The target is an LGFP repeat-containing protein from Rhodococcus: MAGAQPATSVAAGCRSYWPSPYPVCDDLKDLYTSLGGPAGPLGLPTSAQQPYGVDGLRQTFTGGAIVWTPATGAYLE

The starting binder is a nanobody (VHH), numbered sequentially along its chain: QVQLVESGGGLVQAGGSLKVSCAASGRPVSALTTAWFRQAPGKEREFVSGIDIDGNTYYADSVKGRFTISRDNTKNTVSLQMDSLKPEDTAVYYCAAVPGRIKDIRDERWYFYWGQGTQVTVSS

Structure prediction before any mutation:
């Protein structure tokens, strides 16, 4: 697999928010930062992004959780 | 990406009625927690009414019994029917939304998407 990467339309990265060890990435990051990130009502991440259902992701925060799927986009659980 | 556009504001005499509507695009309103906030000149913005994705409705005490929030999934709109209007209801009314569920529908910090507002003026 050297030199070959899957094509992606967005190279959205991850961001970490000290002192949490869990980065927030991609579409989950977009919703999170739109709500004010660590200063907002969700607070700091409390878990890594983890598989959710068949094709989605879930991440927990002190103030709630974000779910993302290709069908729904990111939303507050 | 969600966009919200308010309409239906205007000038009305005290005791009259007015309906303001919020048209959403980008996501179905059935997946959005949506609320109306208002701001009168010189005052802080305040919660008026909200509807969550489960269909529960919420009202500030000052409007309860006079205002009715509703959702139309076919038109992708959330509307606020305002009856028995009083001069103190005069304000810019803002539609706000966020995908999913939130812990406090009355707390504006939970809402990312905001319309530009529609003016409601109630004359005495």
């Amino acid at each position: 697999m050297a030199g070959a990467q899957p094509a992606t339309s967005v190279a959205a990265g991850c961001r970490s928010y000290w002192p949490s060890p869990y980065p927030v990435c991609d579409d989950l990051k977009d919703l999170y930062t739109s709500l004010g990130g660590p200063a907002g009502p969700l607070g700091l991440p409390t878990s890594a992004q983890q598989p959710y259902g068949v094709d989605g992701l879930r991440q927990t925060f002190t103030g709630g959780a974000i779910v993302w799927t290709p069908a729904t986009g990111a939303y507050l659980e | 990406q969600v966009q919200l556009v308010e309409s239906g504001g205007g000038l009305v005499q005290a005791g009259g009625s007015l309906k303001v509507s919020c048209a959403a695009s980008g996501r179905p309103v059935s997946a959005l927690t949506t609320a109306w906030f208002r701001q009168a000149p010189g005052k802080e913005r305040e919660f008026v009414s909200g509807i969550d994705i489960d269909g529960n409705t919420y009202y500030a005490d000052s409007v309860k019994g006079r205002f009715t929030i509703s959702r139309d999934n076919t038109k992708n709109t959330v509307s606020l029917q305002m009856d028995s209007l009083k001069p103190e209801d005069t304000a810019v009314y803002y539609c706000a939304a966020v995908p999913g569920r939130i812990k406090d529908i009355r707390d504006e910090r939970w809402y990312f998407y905001w319309g530009q507002g529609t003016q409601v003026t109630v004359s005495s």

All structures and binding effects described here are computed, not measured.

The first step, p.Pro99Leu, alters the binder's third complementarity-determining region (CDR3), where Pro99 rests against target Tyr75 and shares a backbone hydrogen bond with target Leu76. What the replacement produces is much weaker predicted binding. The variant cannot be placed reliably on the target, so contacts offer no explanation. The starting design remains the template, the best design so far, on which each step is made and against which it is judged.

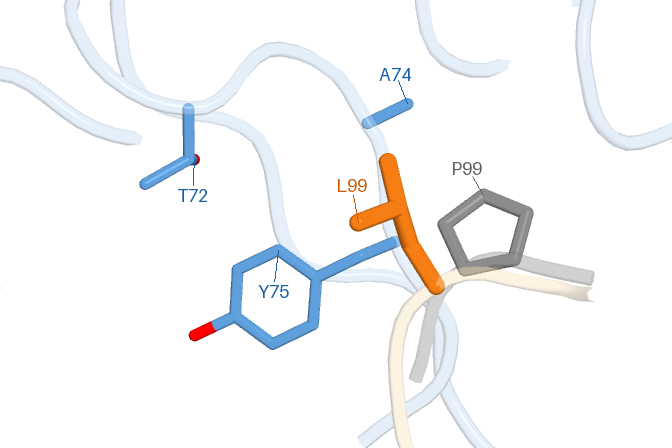
The p.Pro99Leu site, with the old side chain gray, the new one orange, and target Thr72, Ala74 and Tyr75 blue. Each close-up shows one of several predicted models, with close polar atoms joined by dashes; some don't hold up in repeat predictions, and the text doesn't count them.

Next, p.Gly100Glu replaces a CDR3 glycine that only grazes target Tyr75 and Leu76. This variant is predicted to engage the target far less strongly than the template does. No dependable binding geometry emerges; the loop may lack room for a side chain here.

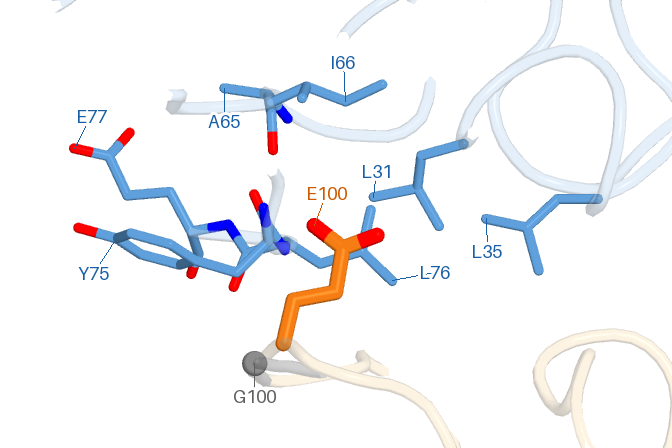
The p.Gly100Glu variant overlaid on the template's pose, near target Tyr75, Leu76 and Glu77.

The replacement p.Pro99Met puts a flexible side chain in place of the proline beside target Tyr75 and Leu76. Where it is made, predicted affinity drops steeply. Met99 keeps both contacts, but binder Arg27 loses its hydrogen bond to the backbone of target Ala74. Whether that loss is responsible is unclear.

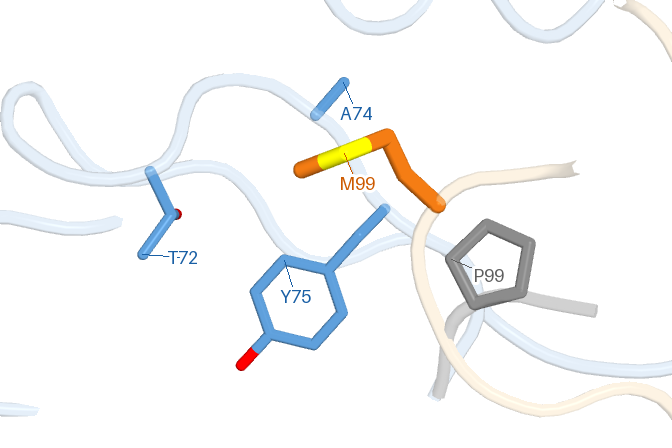
The p.Pro99Met site with target Thr72, Ala74 and Tyr75.

Further along CDR3, p.Lys103Leu removes a lysine that hydrogen-bonds to the backbone of target Gly63. If this change is made, predicted binding goes down. Leu103 makes no lasting target contact, probably because it is shorter and its side chain cannot donate a hydrogen bond.

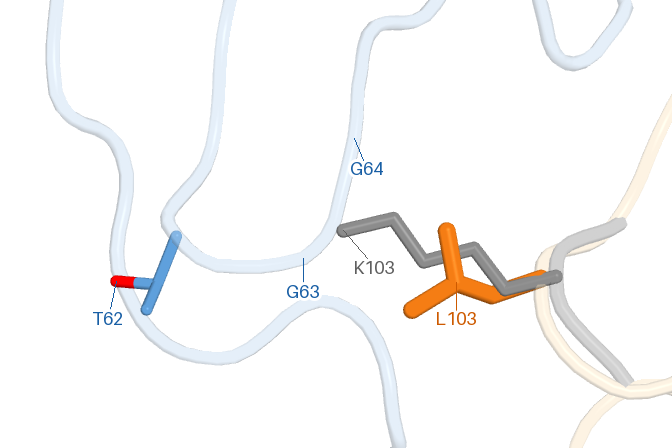
The p.Lys103Leu site with target Thr62, Gly63 and Gly64.

The step p.Arg101Leu changes a CDR3 residue whose backbone hydrogen-bonds to that of target Leu76. What it produces is much weaker modelled binding. Leu101 retains the bond, which suggests that the arginine side chain matters too, perhaps through its positive charge near target Glu77.

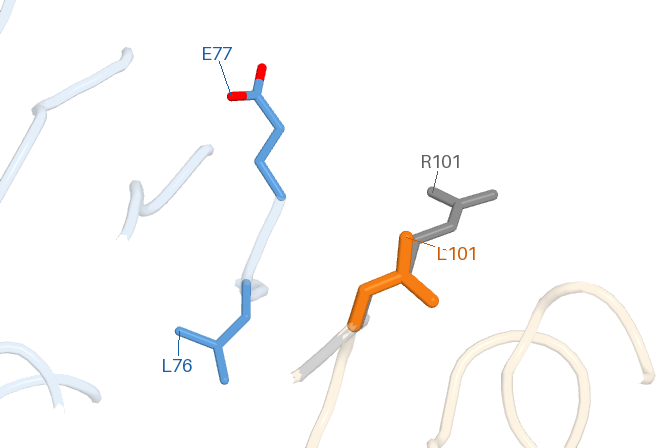
The p.Arg101Leu site with target Leu76 and Glu77.

In p.Phe112Leu, leucine replaces a CDR3 aromatic residue lying against Ser34 in a target helix. The variant is predicted to engage the target more strongly than the template does. Leu112 still touches Ser34, so the contacts do not explain the gain, although a smaller side chain may settle more easily against the helix. This variant becomes the template.

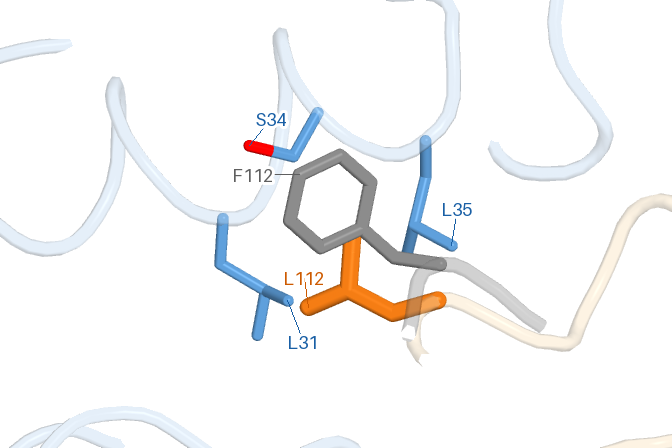
The p.Phe112Leu site with target Leu31, Ser34 and Leu35.

With Leu112 in place, p.Pro99Leu again replaces the proline that contacts target Tyr75 and Leu76. Where it is made on this template, predicted affinity is roughly preserved. Leu99 keeps both contacts, while binder Arg27 loses its bond to target Ala74, so that loss alone is unlikely to explain the methionine result. Tolerance at position 99 appears to depend on the rest of the loop. The template keeps Pro99.

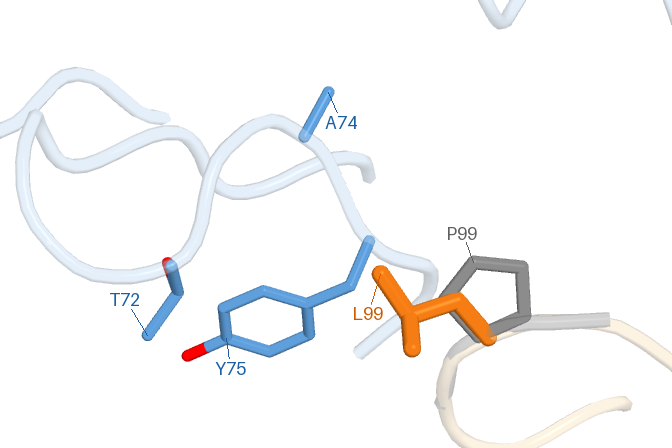
The p.Pro99Leu site with target Thr72, Ala74 and Tyr75.

At the same position, p.Pro99Tyr brings an aromatic ring to the contact with target Tyr75 and Leu76. If it is introduced, computed binding goes down sharply. Tyr99 keeps the backbone bond to Leu76, lies against target Thr72, Ala74 and Tyr75, and hydrogen-bonds to the Thr72 backbone, while binder Arg27 loses its bond to Ala74. Added contacts need not help: accommodating the ring may strain the loop.

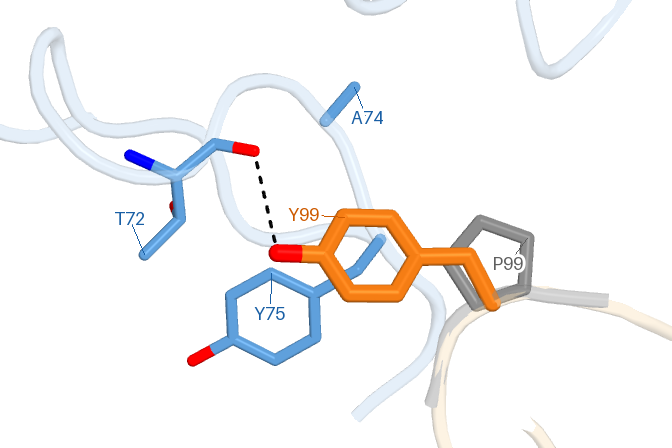
The p.Pro99Tyr site with target Thr72, Ala74 and Tyr75.

In CDR1, p.Arg27Leu replaces the arginine that hydrogen-bonds to the backbone of target Thr72 and Ala74. What this produces is essentially unaltered predicted binding, and the template stands. Leu27 has no persistent target contact, suggesting that the arginine's bonds add little, perhaps because water satisfies those backbone groups equally well.

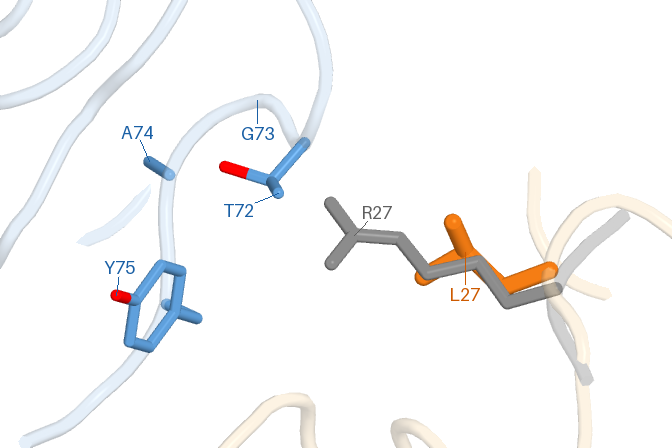
The p.Arg27Leu site with target Thr72, Gly73, Ala74 and Tyr75.

The step p.Arg101Lys exchanges one basic residue for another where the CDR3 backbone pairs with target Leu76. The variant is predicted to engage the target about as strongly as the template does, and is not carried forward. Lys101 keeps the backbone bond, as leucine did, so its positive charge is the likely difference between the two.

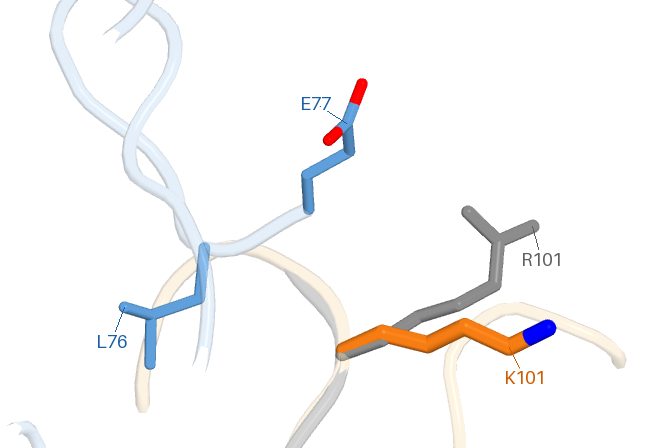
The p.Arg101Lys site with target Leu76 and Glu77.

The replacement p.Arg101Glu reverses the charge of this same partner of target Leu76. Where it is made, predicted affinity falls heavily. The complex has no reliable geometry, but repulsion from target Glu77 would fit a series in which only arginine and lysine are tolerated.

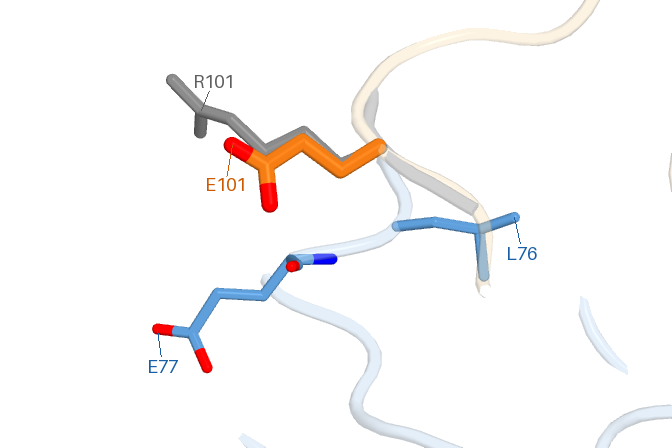
The p.Arg101Glu variant overlaid on the template's pose, with target Leu76 and Glu77.

One residue along, p.Ile102Trp enlarges a CDR3 side chain that only brushes target Leu76. If this change is made, expected binding goes down greatly. The variant's placement is uncertain; the bulky indole may be incompatible with the loop's bound shape.

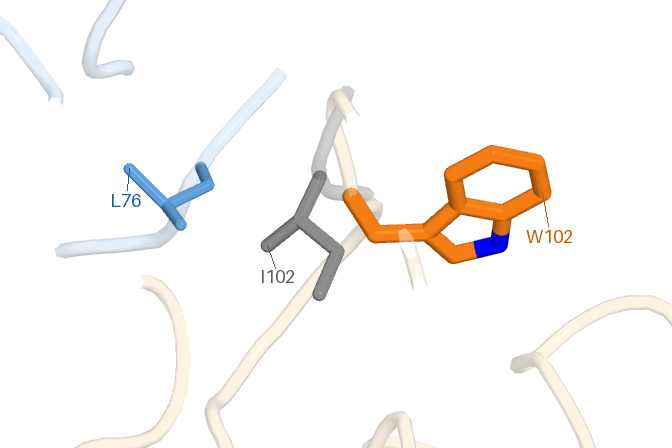
The p.Ile102Trp site with target Leu76.

In p.Gly100Asn, a neutral polar residue replaces the glycine that lightly touches target Tyr75 and Leu76. What it produces is far weaker predicted binding, with no trustworthy bound arrangement. Since asparagine and glutamate both fare badly, glycine's small size or unusual backbone freedom probably matters more than charge.

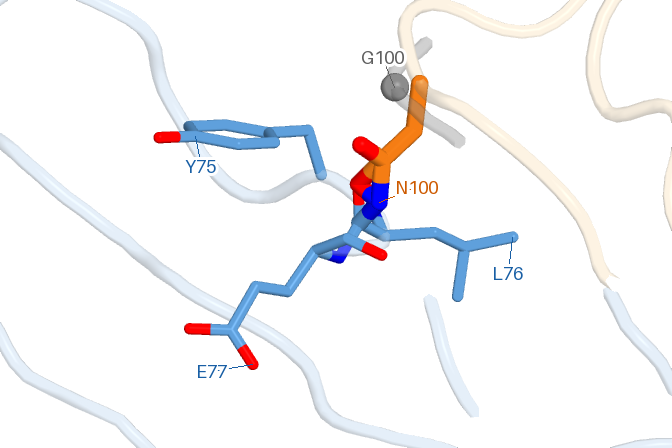
The p.Gly100Asn site with target Tyr75, Leu76 and Glu77.

The step p.Ile102Phe places a phenyl ring where isoleucine makes marginal contact with target Leu76. This variant is predicted to engage the target less strongly than the template does. Phe102 now sits against Leu76, but binder Lys103 loses the packing it has in the template against target Gly63. As with tryptophan, added bulk may disturb the surrounding loop.

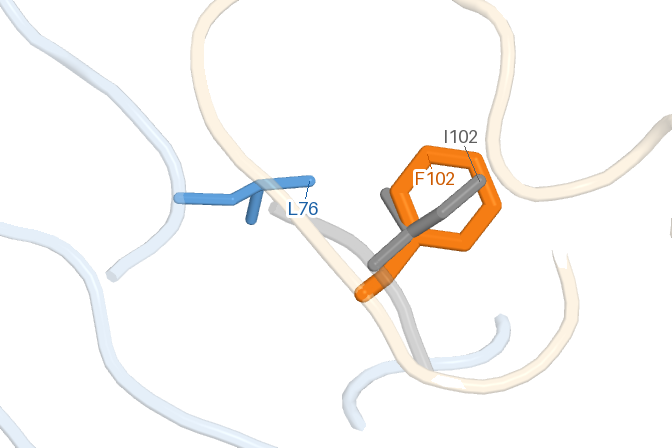
The p.Ile102Phe site with target Leu76.

Back in CDR1, p.Arg27Ala truncates the side chain that bonds to the backbone of target Thr72 and Ala74. Where it is made, modelled affinity is approximately preserved, and the template is unchanged. Ala27 has no stable contact with the target, supporting the inference that these hydrogen bonds are dispensable.

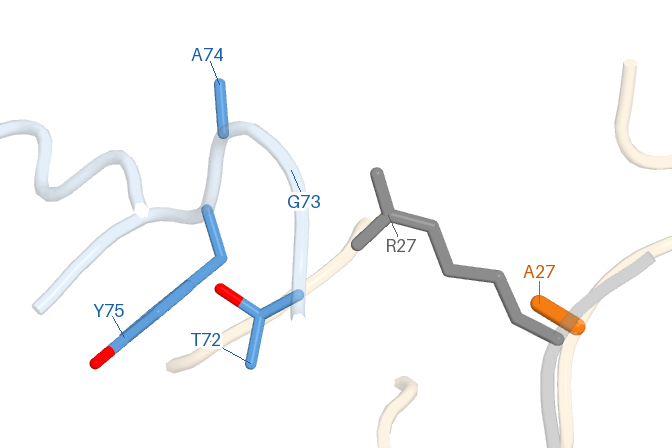
The p.Arg27Ala site with target Thr72, Gly73, Ala74 and Tyr75.

The replacement p.Arg109Lys shortens a basic CDR3 side chain that leans on Pro41 in a target loop. If it is made, predicted binding more or less stays put. Lys109 only skims target Leu35 and Pro41, so close packing here seems to contribute little. The template retains Arg109.

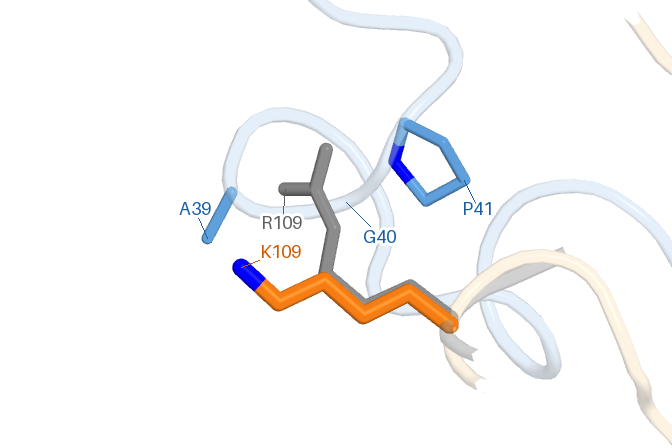
The p.Arg109Lys site with target Ala39, Gly40 and Pro41.

In p.Ile102Pro, proline replaces the CDR3 isoleucine at the fringe of target Leu76. What this produces is tighter predicted binding. Pro102 has equally little contact with Leu76, so the gain is probably indirect: its compact ring may hold the loop in a bound shape that the large aromatic residues disrupt. This variant becomes the template.

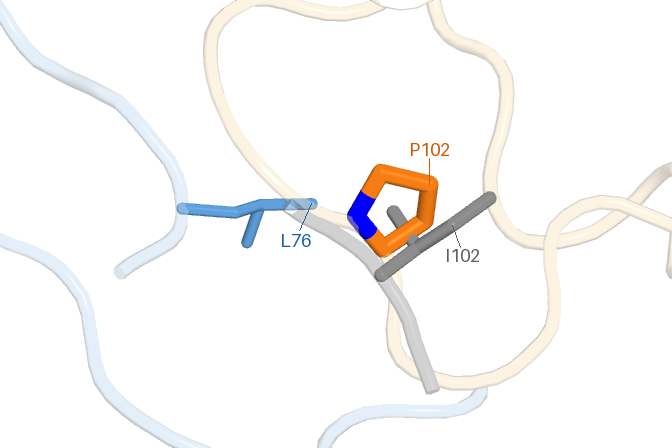
The p.Ile102Pro site with target Leu76.

The step p.Trp110Ile removes a CDR3 indole that spans target Pro41, Leu42 and Leu76. The variant is predicted to engage the target far less strongly than the template does. Ile110 reaches Pro41 and Leu76 but not Leu42, and is probably too small to cover this hydrophobic patch.

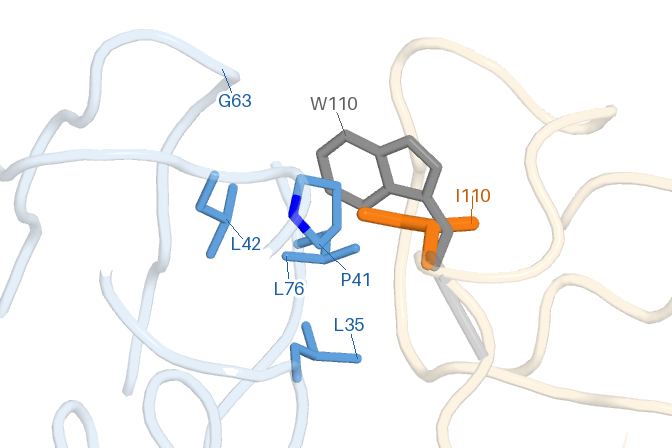
The p.Trp110Ile site with target Pro41, Leu42 and Leu76.

The best design overall carries p.Ile102Pro/p.Phe112Leu, has a confidently modelled interface, and is predicted to bind far more strongly than the starting binder: QVQLVESGGGLVQAGGSLKVSCAASGRPVSALTTAWFRQAPGKEREFVSGIDIDGNTYYADSVKGRFTISRDNTKNTVSLQMDSLKPEDTAVYYCAAVPGRPKDIRDERWYLYWGQGTQVTVSS

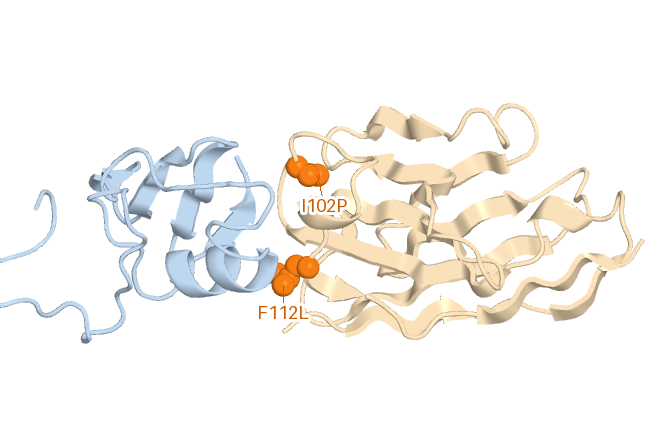
The final complex, with the target pale blue, the binder pale orange, and the p.Ile102Pro/p.Phe112Leu side chains as orange spheres.

The predictions favor a binder whose CDR3 runs along the target strand containing Tyr75 and Leu76. Binder residues 99 and 101 form backbone hydrogen bonds with target Leu76, while binder Val98 and Pro99 lie against Leu76 and Tyr75, respectively. The preferred binder side chains are a broad aromatic one, tryptophan, at 110 to cover target Pro41, Leu42 and Leu76, a positive one at 101, and lysine at 103 beside target Gly63. Glycine at 100, proline at 102 and leucine at 112 are also favored, probably for loop shape and fit, since neither gain adds a contact.

The changes to avoid in the binder, by the same predictions, are an added side chain at 100, loss of positive charge at 101, aromatic bulk at 102, leucine at 103 and a smaller residue at 110. Proline is the safest choice at 99, where methionine and tyrosine are disfavored and leucine is tolerated only alongside Leu112. There is more latitude at 27, which accepts leucine or alanine, and at 109, which accepts lysine.